# Edits to a minibinder against a bacterial 3-dehydroquinate dehydratase

The target was a bacterial 3-dehydroquinate dehydratase, with the sequence: MKKILLMNGPNLNLLGVREPDVYGTVTLADIEREVRAYAAERGAEMDCFQSNHEGALIDRLHEARGVYDGIVYNPGAHTHYSYALRDAVSSIDVPTVEVHLSDIEAREEFRRVSVIAPVCVAQIKGKGKEGYKEAVDVLLAL

The starting design was a 66-residue minibinder, with the sequence: GIEVTKSEPDEEGAVIVDFKITSSKKKIKPKESIILRLRLSGFKNEEAFNRFIDNYVEILEELYNQ

Predicted starting complex, target first:
């Protein structure tokens, strides 16, 4: 049985709550439930973690070392500037797929750069919640 | 079927791969094709990369050929 960690960075805890007319009504809990079920149907066990604190995310990545077969990670805004998270992903030798929900979250020009992508096996963006499921499929194909 | 298109590696060694899924099956509307794009990086060697591509194509075939 493969074991996967689903990680979500800052502000993703408010998905589906803030500005539902702009971002829709799908919550992080909805995504976690759907992606965990998707993974389970494919023989993969999934744990979920979300934090607004960079240090907590780094610690969780460290704890994943030697425990998980893969990581699905939406780093939120940390994507564009956190070399600390880049180093954490690089250091733990667990295949990581970077995921972003939509182009709305990456509309600004400087948001088009990912410092996390070079240390991930794949990057998926602009697919909404389906991107998380695609990331599971990527991990299962490794 | 599934058509695979690969870019040249960039300066970090990353490859952009498009998986074009053509609607020849009843699960996709007749005039639509789906393109799944991955930025792939960090594979140990060409054999590991090619094995991933073959495995991922099999997963896509199962998803869209039911």
């Amino acid at each position: 049985m493969k074991k996967i960690l689903l990680m979500n960075g800052p502000n993703l805890n408010l998905l589906g709550v803030r500005e539902p007319d702009v971002y829709g009504t799908v919550t992080l809990a909805d995504i976690e439930r759907e992606v965990r079920a998707y993974a389970a149907e494919r023989g993969a066990e999934m744990d979920c973690f979300q934090s607004n604190h960079e240090g907590a995310l780094i610690d969780r990545l460290h704890e994943a070392r030697g425990v998980y077969d893969g990581i699905v990670y939406n780093p939120g805004a940390h994507t564009h500037y956190s070399y600390a998270l880049r180093d954490a992903v690089s250091s733990i030798d667990v295949p990581t797929v970077e995921v972003h929900l939509s182009d709305i979250e990456a509309r600004e020009e400087f948001r088009r750069v990912s410092v996390i992508a070079p240390v991930c096996v794949a990057q998926i963006k602009g697919k909404g919640k389906e991107g998380y499921k695609e990331a599971v499929d990527v991990l299962l194909a490794l | 079927g599934i058509e695979v298109t690969k870019s040249e590696p960039d300066e970090e060694g990353a490859v952009i791969v498009d998986f074009k899924i053509t609607s020849s099956k009843k699960k996709i509307k007749p005039k639509e094709s789906i393109i799944l794009r991955l930025r792939l990086s960090g594979f140990k060697n060409e054999e590991a990369f090619n094995r991933f591509i073959d495995n991922y194509v099999e997963i896509l075939e199962e998803l869209y050929n039911q």

The site comprised a target strand (A122 to I124), the residues leading into it (A117 to V121) and the C-terminal helix and chain end (E130 to L142). The binder's third strand and the following loop formed backbone hydrogen bonds with target Q123 and V121, while its helix lay against the target's helix. All structures and binding effects described here were predicted by computation, not measured. Each variant was made from, and compared with, the best design up to that point, called the working design.

## Variant 1: L36I

Binder L36, on the third strand, only grazed target K127 and E134. Binding was evaluated for L36I, which was predicted neither to help nor to hurt, and the edit was not kept. I36 packed against E134, and binder S41 gained a hydrogen bond to the backbone of target C120, apparently to little effect.

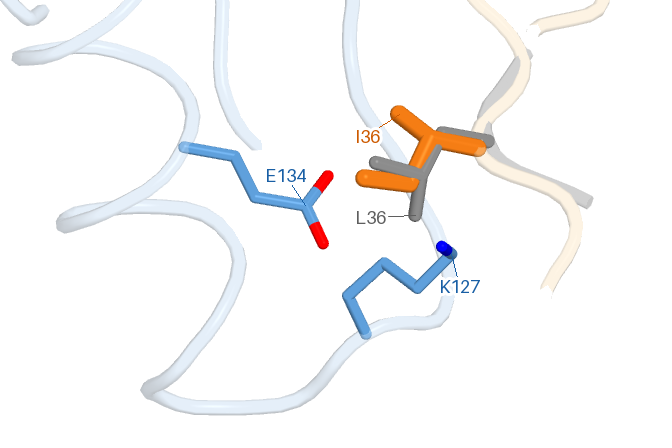
L36I beside target K127 and E134, with the old side chain gray, the new one orange and target residues blue. Dashes in these pictures mark polar contacts in a single prediction; only those that persist from model to model count as bonds in the text.

## Variant 2: L38G, L40F and S41D

On the binder's strand, L38 packed against target I124 and V138, and L40 against A122; loop residue S41 paired its backbone with target V121. As a result of L38G, L40F and S41D, predicted affinity fell sharply. No reliable bound arrangement emerged. Lost nonpolar packing, added bulk or the new charge could each have been responsible.

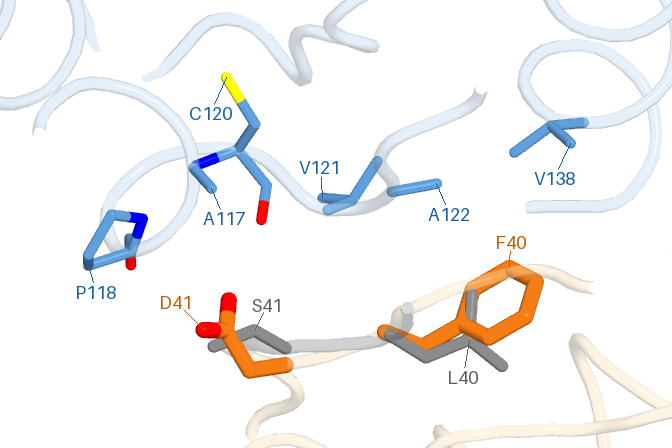
S41D and L40F, laid onto the earlier pose, near target P118, V121 and A122.

## Variant 3: L38F, R39H and Y56W

Binder L38 rested on target I124 and V138, and R39 hydrogen-bonded to the backbones of A117 and Q123. On the binder's helix, Y56 lay against target D137, V138 and A141. Much weaker binding was computed for L38F, R39H and Y56W together, and the binder could not be placed with confidence. Enlarging both neighbors of V138 may have crowded the interface, although shortening R39 could also have mattered.

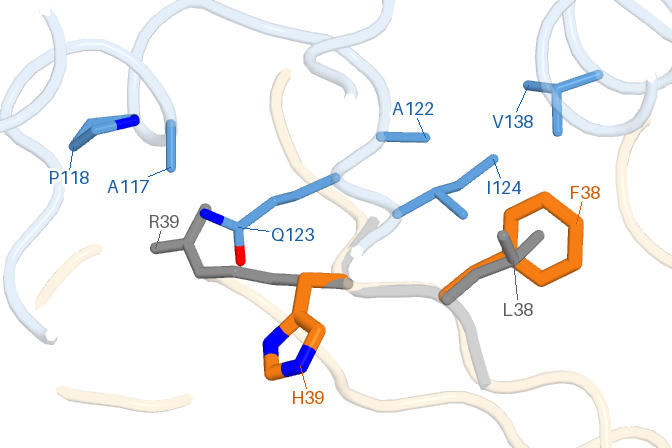
R39H and L38F, laid onto the earlier pose, near target A117, Q123, I124 and V138.

## Variant 4: F52L

Binder F52 projected from the helix onto target V138, A141 and L142. Swapping in leucine was predicted to leave a far weaker binder, with no dependable pose. Since leucine is also hydrophobic, this single edit suggested that the patch needed the particular size and flat shape of the phenyl ring.

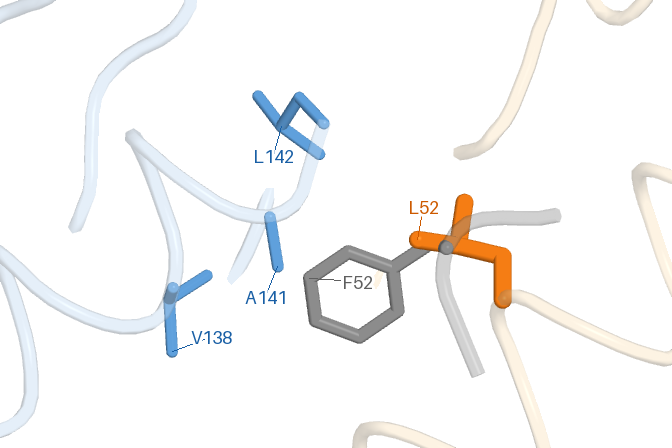
F52L beside target V138, A141 and L142.

## Variant 5: L36G, Y56T and L63A

Binder Y56 covered target D137, V138 and A141. Binder L36 brushed target K127 and E134, and L63, late in the helix, brushed target Y38, R42 and D137. When evaluated together, L36G, Y56T and L63A severely hurt predicted binding, and no convincing complex formed. All three removed side-chain bulk, and glycine can destabilize a strand, so either packing or folding may have suffered.

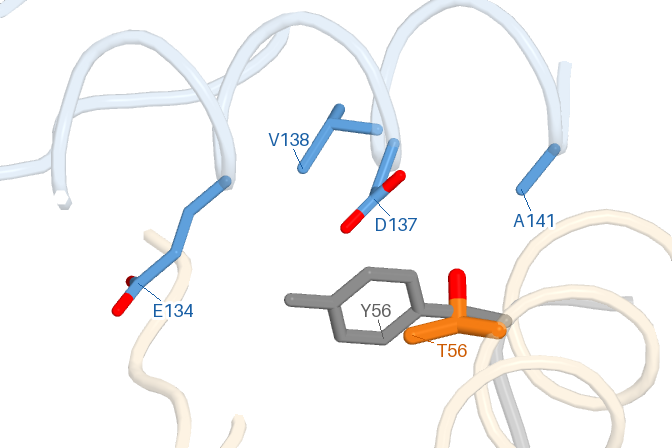
Y56T, laid onto the earlier pose, near target E134, D137, V138 and A141.

## Variant 6: L63F

Binder L63 sat just within reach of target Y38, R42 and D137. As a result of L63F, predicted affinity decreased. F63 made no lasting contact with the target, although binder S41 gained a hydrogen bond to the backbone of target C120. A rigid, nonpolar ring was probably a poor match for this charged edge of the site.

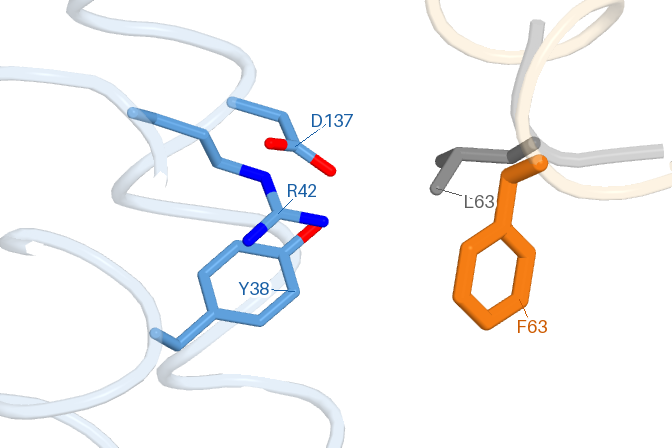
L63F beside target Y38, R42 and D137.

## Variant 7: R37Y, F52W and I59N

Binder R37, on the strand, barely reached target Q123. On the helix, F52 packed against target V138, A141 and L142, and I59 against D137, L140 and A141. Far weaker binding was computed for R37Y, F52W and I59N, with no trustworthy pose. Tryptophan may have been too large, or asparagine too polar, but the edits were not separated.

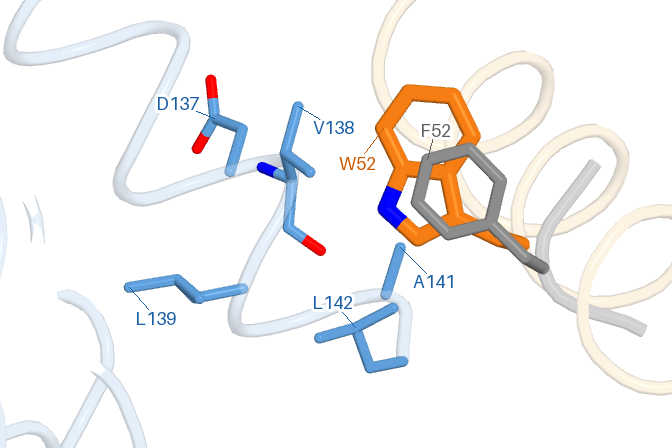
F52W, laid onto the earlier pose, near target V138, A141 and L142.

## Variant 8: L38I

Binder L38 spanned I124 on the target's strand and V138 on its helix. Swapping in isoleucine left an about equally good binder in the prediction, and the edit was not adopted. I38 kept I124 but lost V138, while binder R39 gained packing against target Q123. The position seemed to tolerate a different shape when size and hydrophobicity were preserved.

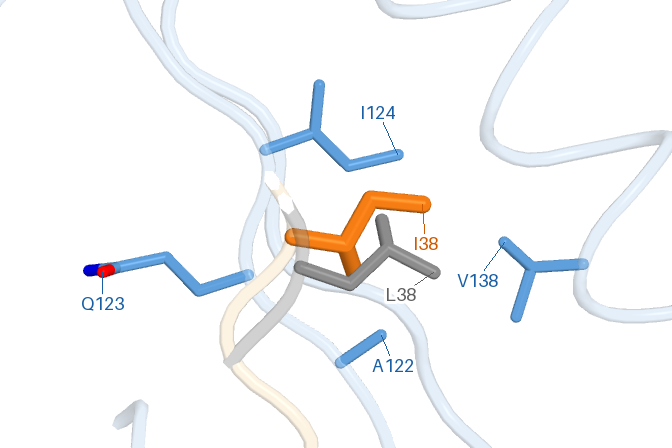
L38I beside target A122, Q123, I124 and V138.

## Variant 9: L40I

Binder L40 packed against A122 on the target's strand. Binding was evaluated for L40I, which hurt it in the prediction. I40 only skimmed target V121 and A122, and a new hydrogen bond from binder S41 to the backbone of target C120 did not compensate. Isoleucine branches nearer the backbone than leucine and probably reached the small alanine less well.

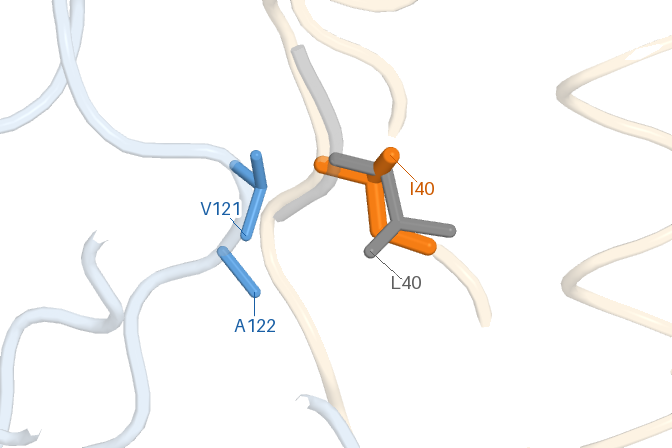
L40I beside target V121 and A122.

## Variant 10: F52L, N55L and L63E

Binder F52 covered target V138, A141 and L142, N55 packed on A141 and hydrogen-bonded to its backbone, and L63 lightly touched Y38, R42 and D137. With F52L, N55L and L63E, predicted affinity dropped steeply, and the pose became uncertain. F52L had done as much alone, so little could be learned about removing the amide at 55 or placing an acid near target D137.

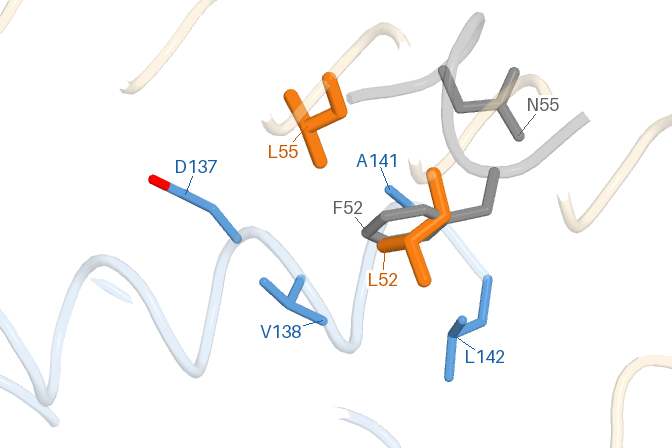
F52L and N55L beside target D137, V138, A141 and L142.

## Variant 11: S41N, K44P and L63R

In the binder's loop, S41 paired its backbone with target V121, and K44 had no persistent target contact. Binder L63 grazed target Y38, R42 and D137. Tighter binding was computed for S41N, K44P and L63R, and this variant became the working design.

N41 kept the V121 pairing and added a hydrogen bond to the backbone of target P118. R63 formed salt bridges with target E130 and D137, as suits a long, positively charged side chain near acidic ones. P44 stayed off the target but may have stiffened the loop. Any of the three could have contributed.

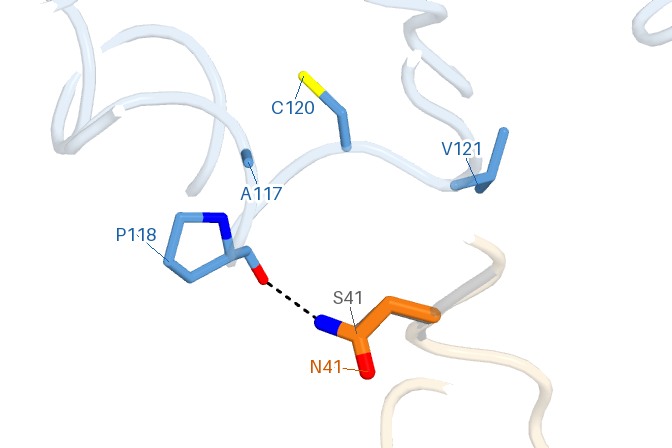
S41N beside target A117, P118, C120 and V121.

## Variant 12: E12M, R39H and I59D

Binder loop residue E12 packed on target P118, R39 paired with and packed on Q123, and I59 lay against D137, L140 and A141. Swapping in E12M, R39H and I59D was predicted to leave a much weaker binder.

M12 still met P118, and H39 kept only the backbone pairing. D59 gave up its packing and formed a salt bridge with target R42, but sat close to the like charge of D137. Binder N41 also lost its bond to target P118, and R63 its bridge to E130. Repulsion and lost packing at 59 were plausible causes, though not isolated.

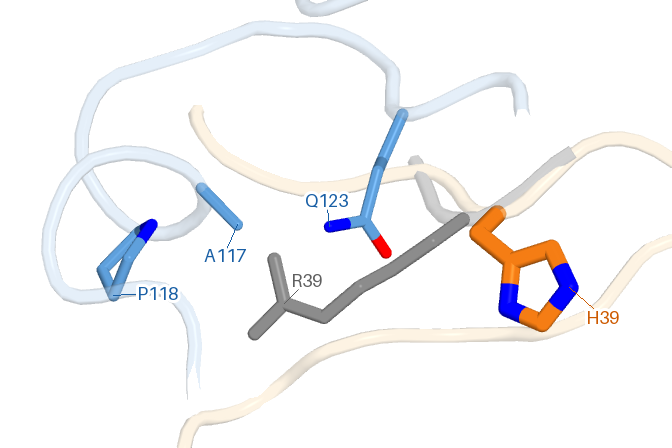
R39H beside target A117, P118 and Q123.

## Variant 13: E12D, F52I and I59K

Binder E12 rested on target P118, while F52 and I59 together covered D137, V138 and L140 to L142. Evaluated together, E12D, F52I and I59K greatly hurt predicted binding.

The pose shifted. D12 hardly reached P118, I52 retained only V138, and K59 traded its packing for a salt bridge with D137. Binder L38 lost target I124 and V138. New contacts appeared elsewhere, but neither they nor the charge pair seemed able to replace the hydrophobic packing.

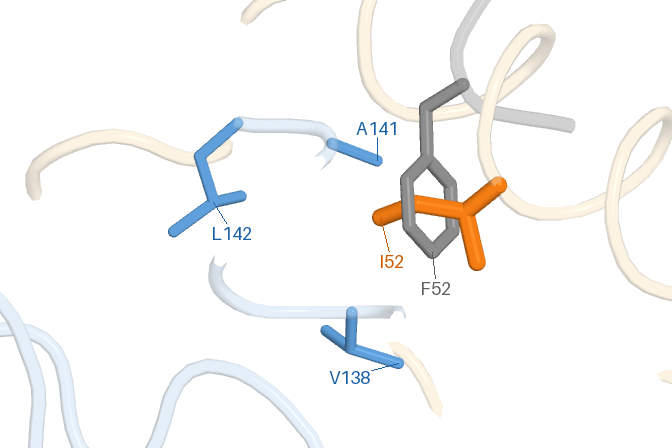
F52I beside target V138, A141 and L142, with the old binder laid onto the new pose.

## Variant 14: L36I

In the working design, binder L36 still only grazed target K127 and E134. As a result of L36I, predicted affinity increased, and the edit was carried forward. I36 packed on E134, and binder R63 gained packing against target Y38. The same edit had been neutral in variant 1, so its benefit may have depended on the intervening edits, perhaps L63R. The contacts did not settle this.

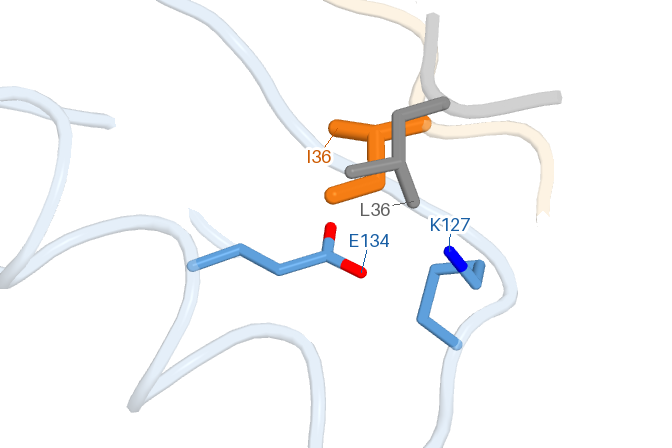
L36I beside target K127 and E134.

## Variant 15: L40Q

Binder L40 provided nonpolar packing against target A122. Far weaker binding was computed for L40Q. Q40 held no stable target contact, and the binder's strand slid: R37 now paired with target Q123, and L38 moved from I124 to A122. Binder I35 and I36 lost target K127 and E134, respectively. A polar amide probably suited this spot poorly, leaving another leucine to occupy it.

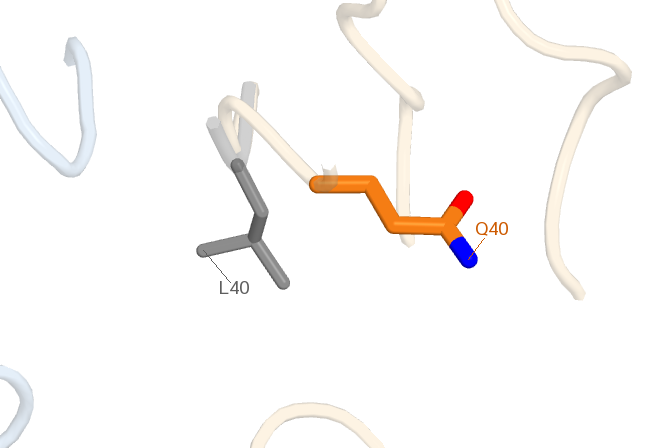
L40Q, with the old binder laid onto the new pose and no target residue close enough to be drawn.

## Variant 16: I36F, R39N and N41Y

Binder I36 packed on target E134. Besides pairing with the target's strand region, R39 and N41 hydrogen-bonded to the backbones of A117 and P118, respectively. Swapping in I36F, R39N and N41Y left a far weaker binder in the prediction.

F36 still packed on E134, N39 hydrogen-bonded to Q123, and Y41 packed on A117 and P118. The backbone pairing survived, but the hydrogen bonds to A117 and P118 disappeared, as did the contacts of binder E12 with P118, I35 with K127 and I59 with L140. The larger rings may have unseated the binder, or the lost hydrogen bonds may have mattered more.

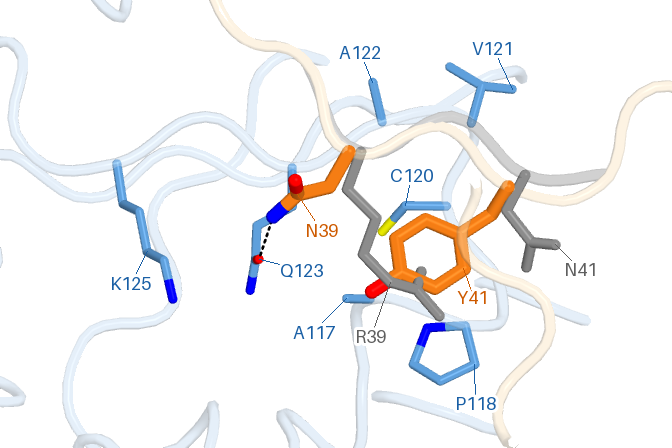
N41Y and R39N beside target A117, P118, V121 and Q123.

## Variant 17: I28Y, S33I and Y56F

Binder loop residues I28 and S33 had no regular target contact, whereas Y56 packed on target D137, V138 and A141. Binding was evaluated for I28Y, S33I and Y56F, which together neither helped nor hurt in the prediction and were not kept. Y28 and I33 remained off the target, and F56 reproduced the tyrosine's packing, suggesting that the ring mattered more than the hydroxyl.

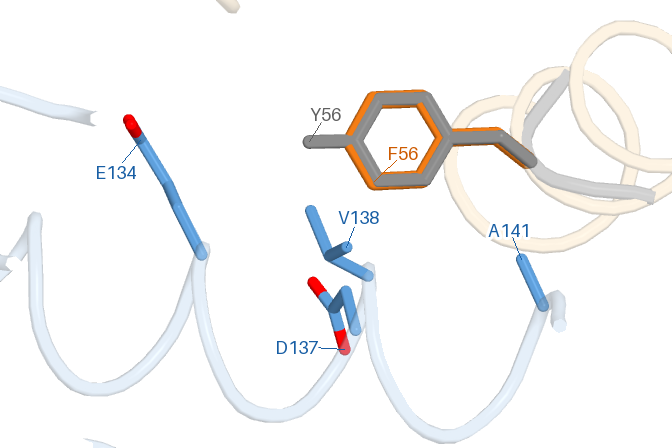
Y56F beside target E134, D137, V138 and A141.

## The final design

The best design was variant 14, carrying L36I, S41N, K44P and L63R. It had a confidently modelled interface and was predicted to bind far better than the start. Its sequence was: GIEVTKSEPDEEGAVIVDFKITSSKKKIKPKESIIIRLRLNGFPNEEAFNRFIDNYVEILEERYNQ

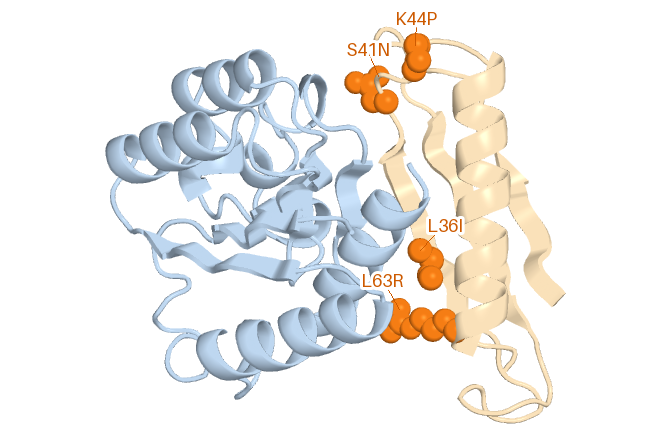
The final complex, with the target pale blue, the binder pale orange and side chains that differ from the start as orange spheres.

## What the target wanted from a binder

The predictions favored a strand and loop paired with target Q123 and V121, next to a helix covering the nonpolar patch from V138 to L142. Single edits gave the clearest evidence. Binder position 52 favored phenylalanine over leucine, and position 40 favored leucine against target A122 over isoleucine or glutamine. Position 38 accepted leucine or isoleucine against target I124, and isoleucine at 36, against target E134, helped in the later background.

Combined edits gave more tentative support to tyrosine or phenylalanine at binder position 56 and a hydrophobic residue at 59. Around this core, the best design used polar side chains: R39, N41 and N55 bonded to the target's backbone at A117, P118 and A141, and R63 paired with target E130 and D137.

The predictions disfavored resizing the core side chains, making them polar or charged, and placing phenylalanine at binder position 63. Salt bridges accompanied a predicted gain when added at the edge of the site, but did not rescue variants that had given up central packing.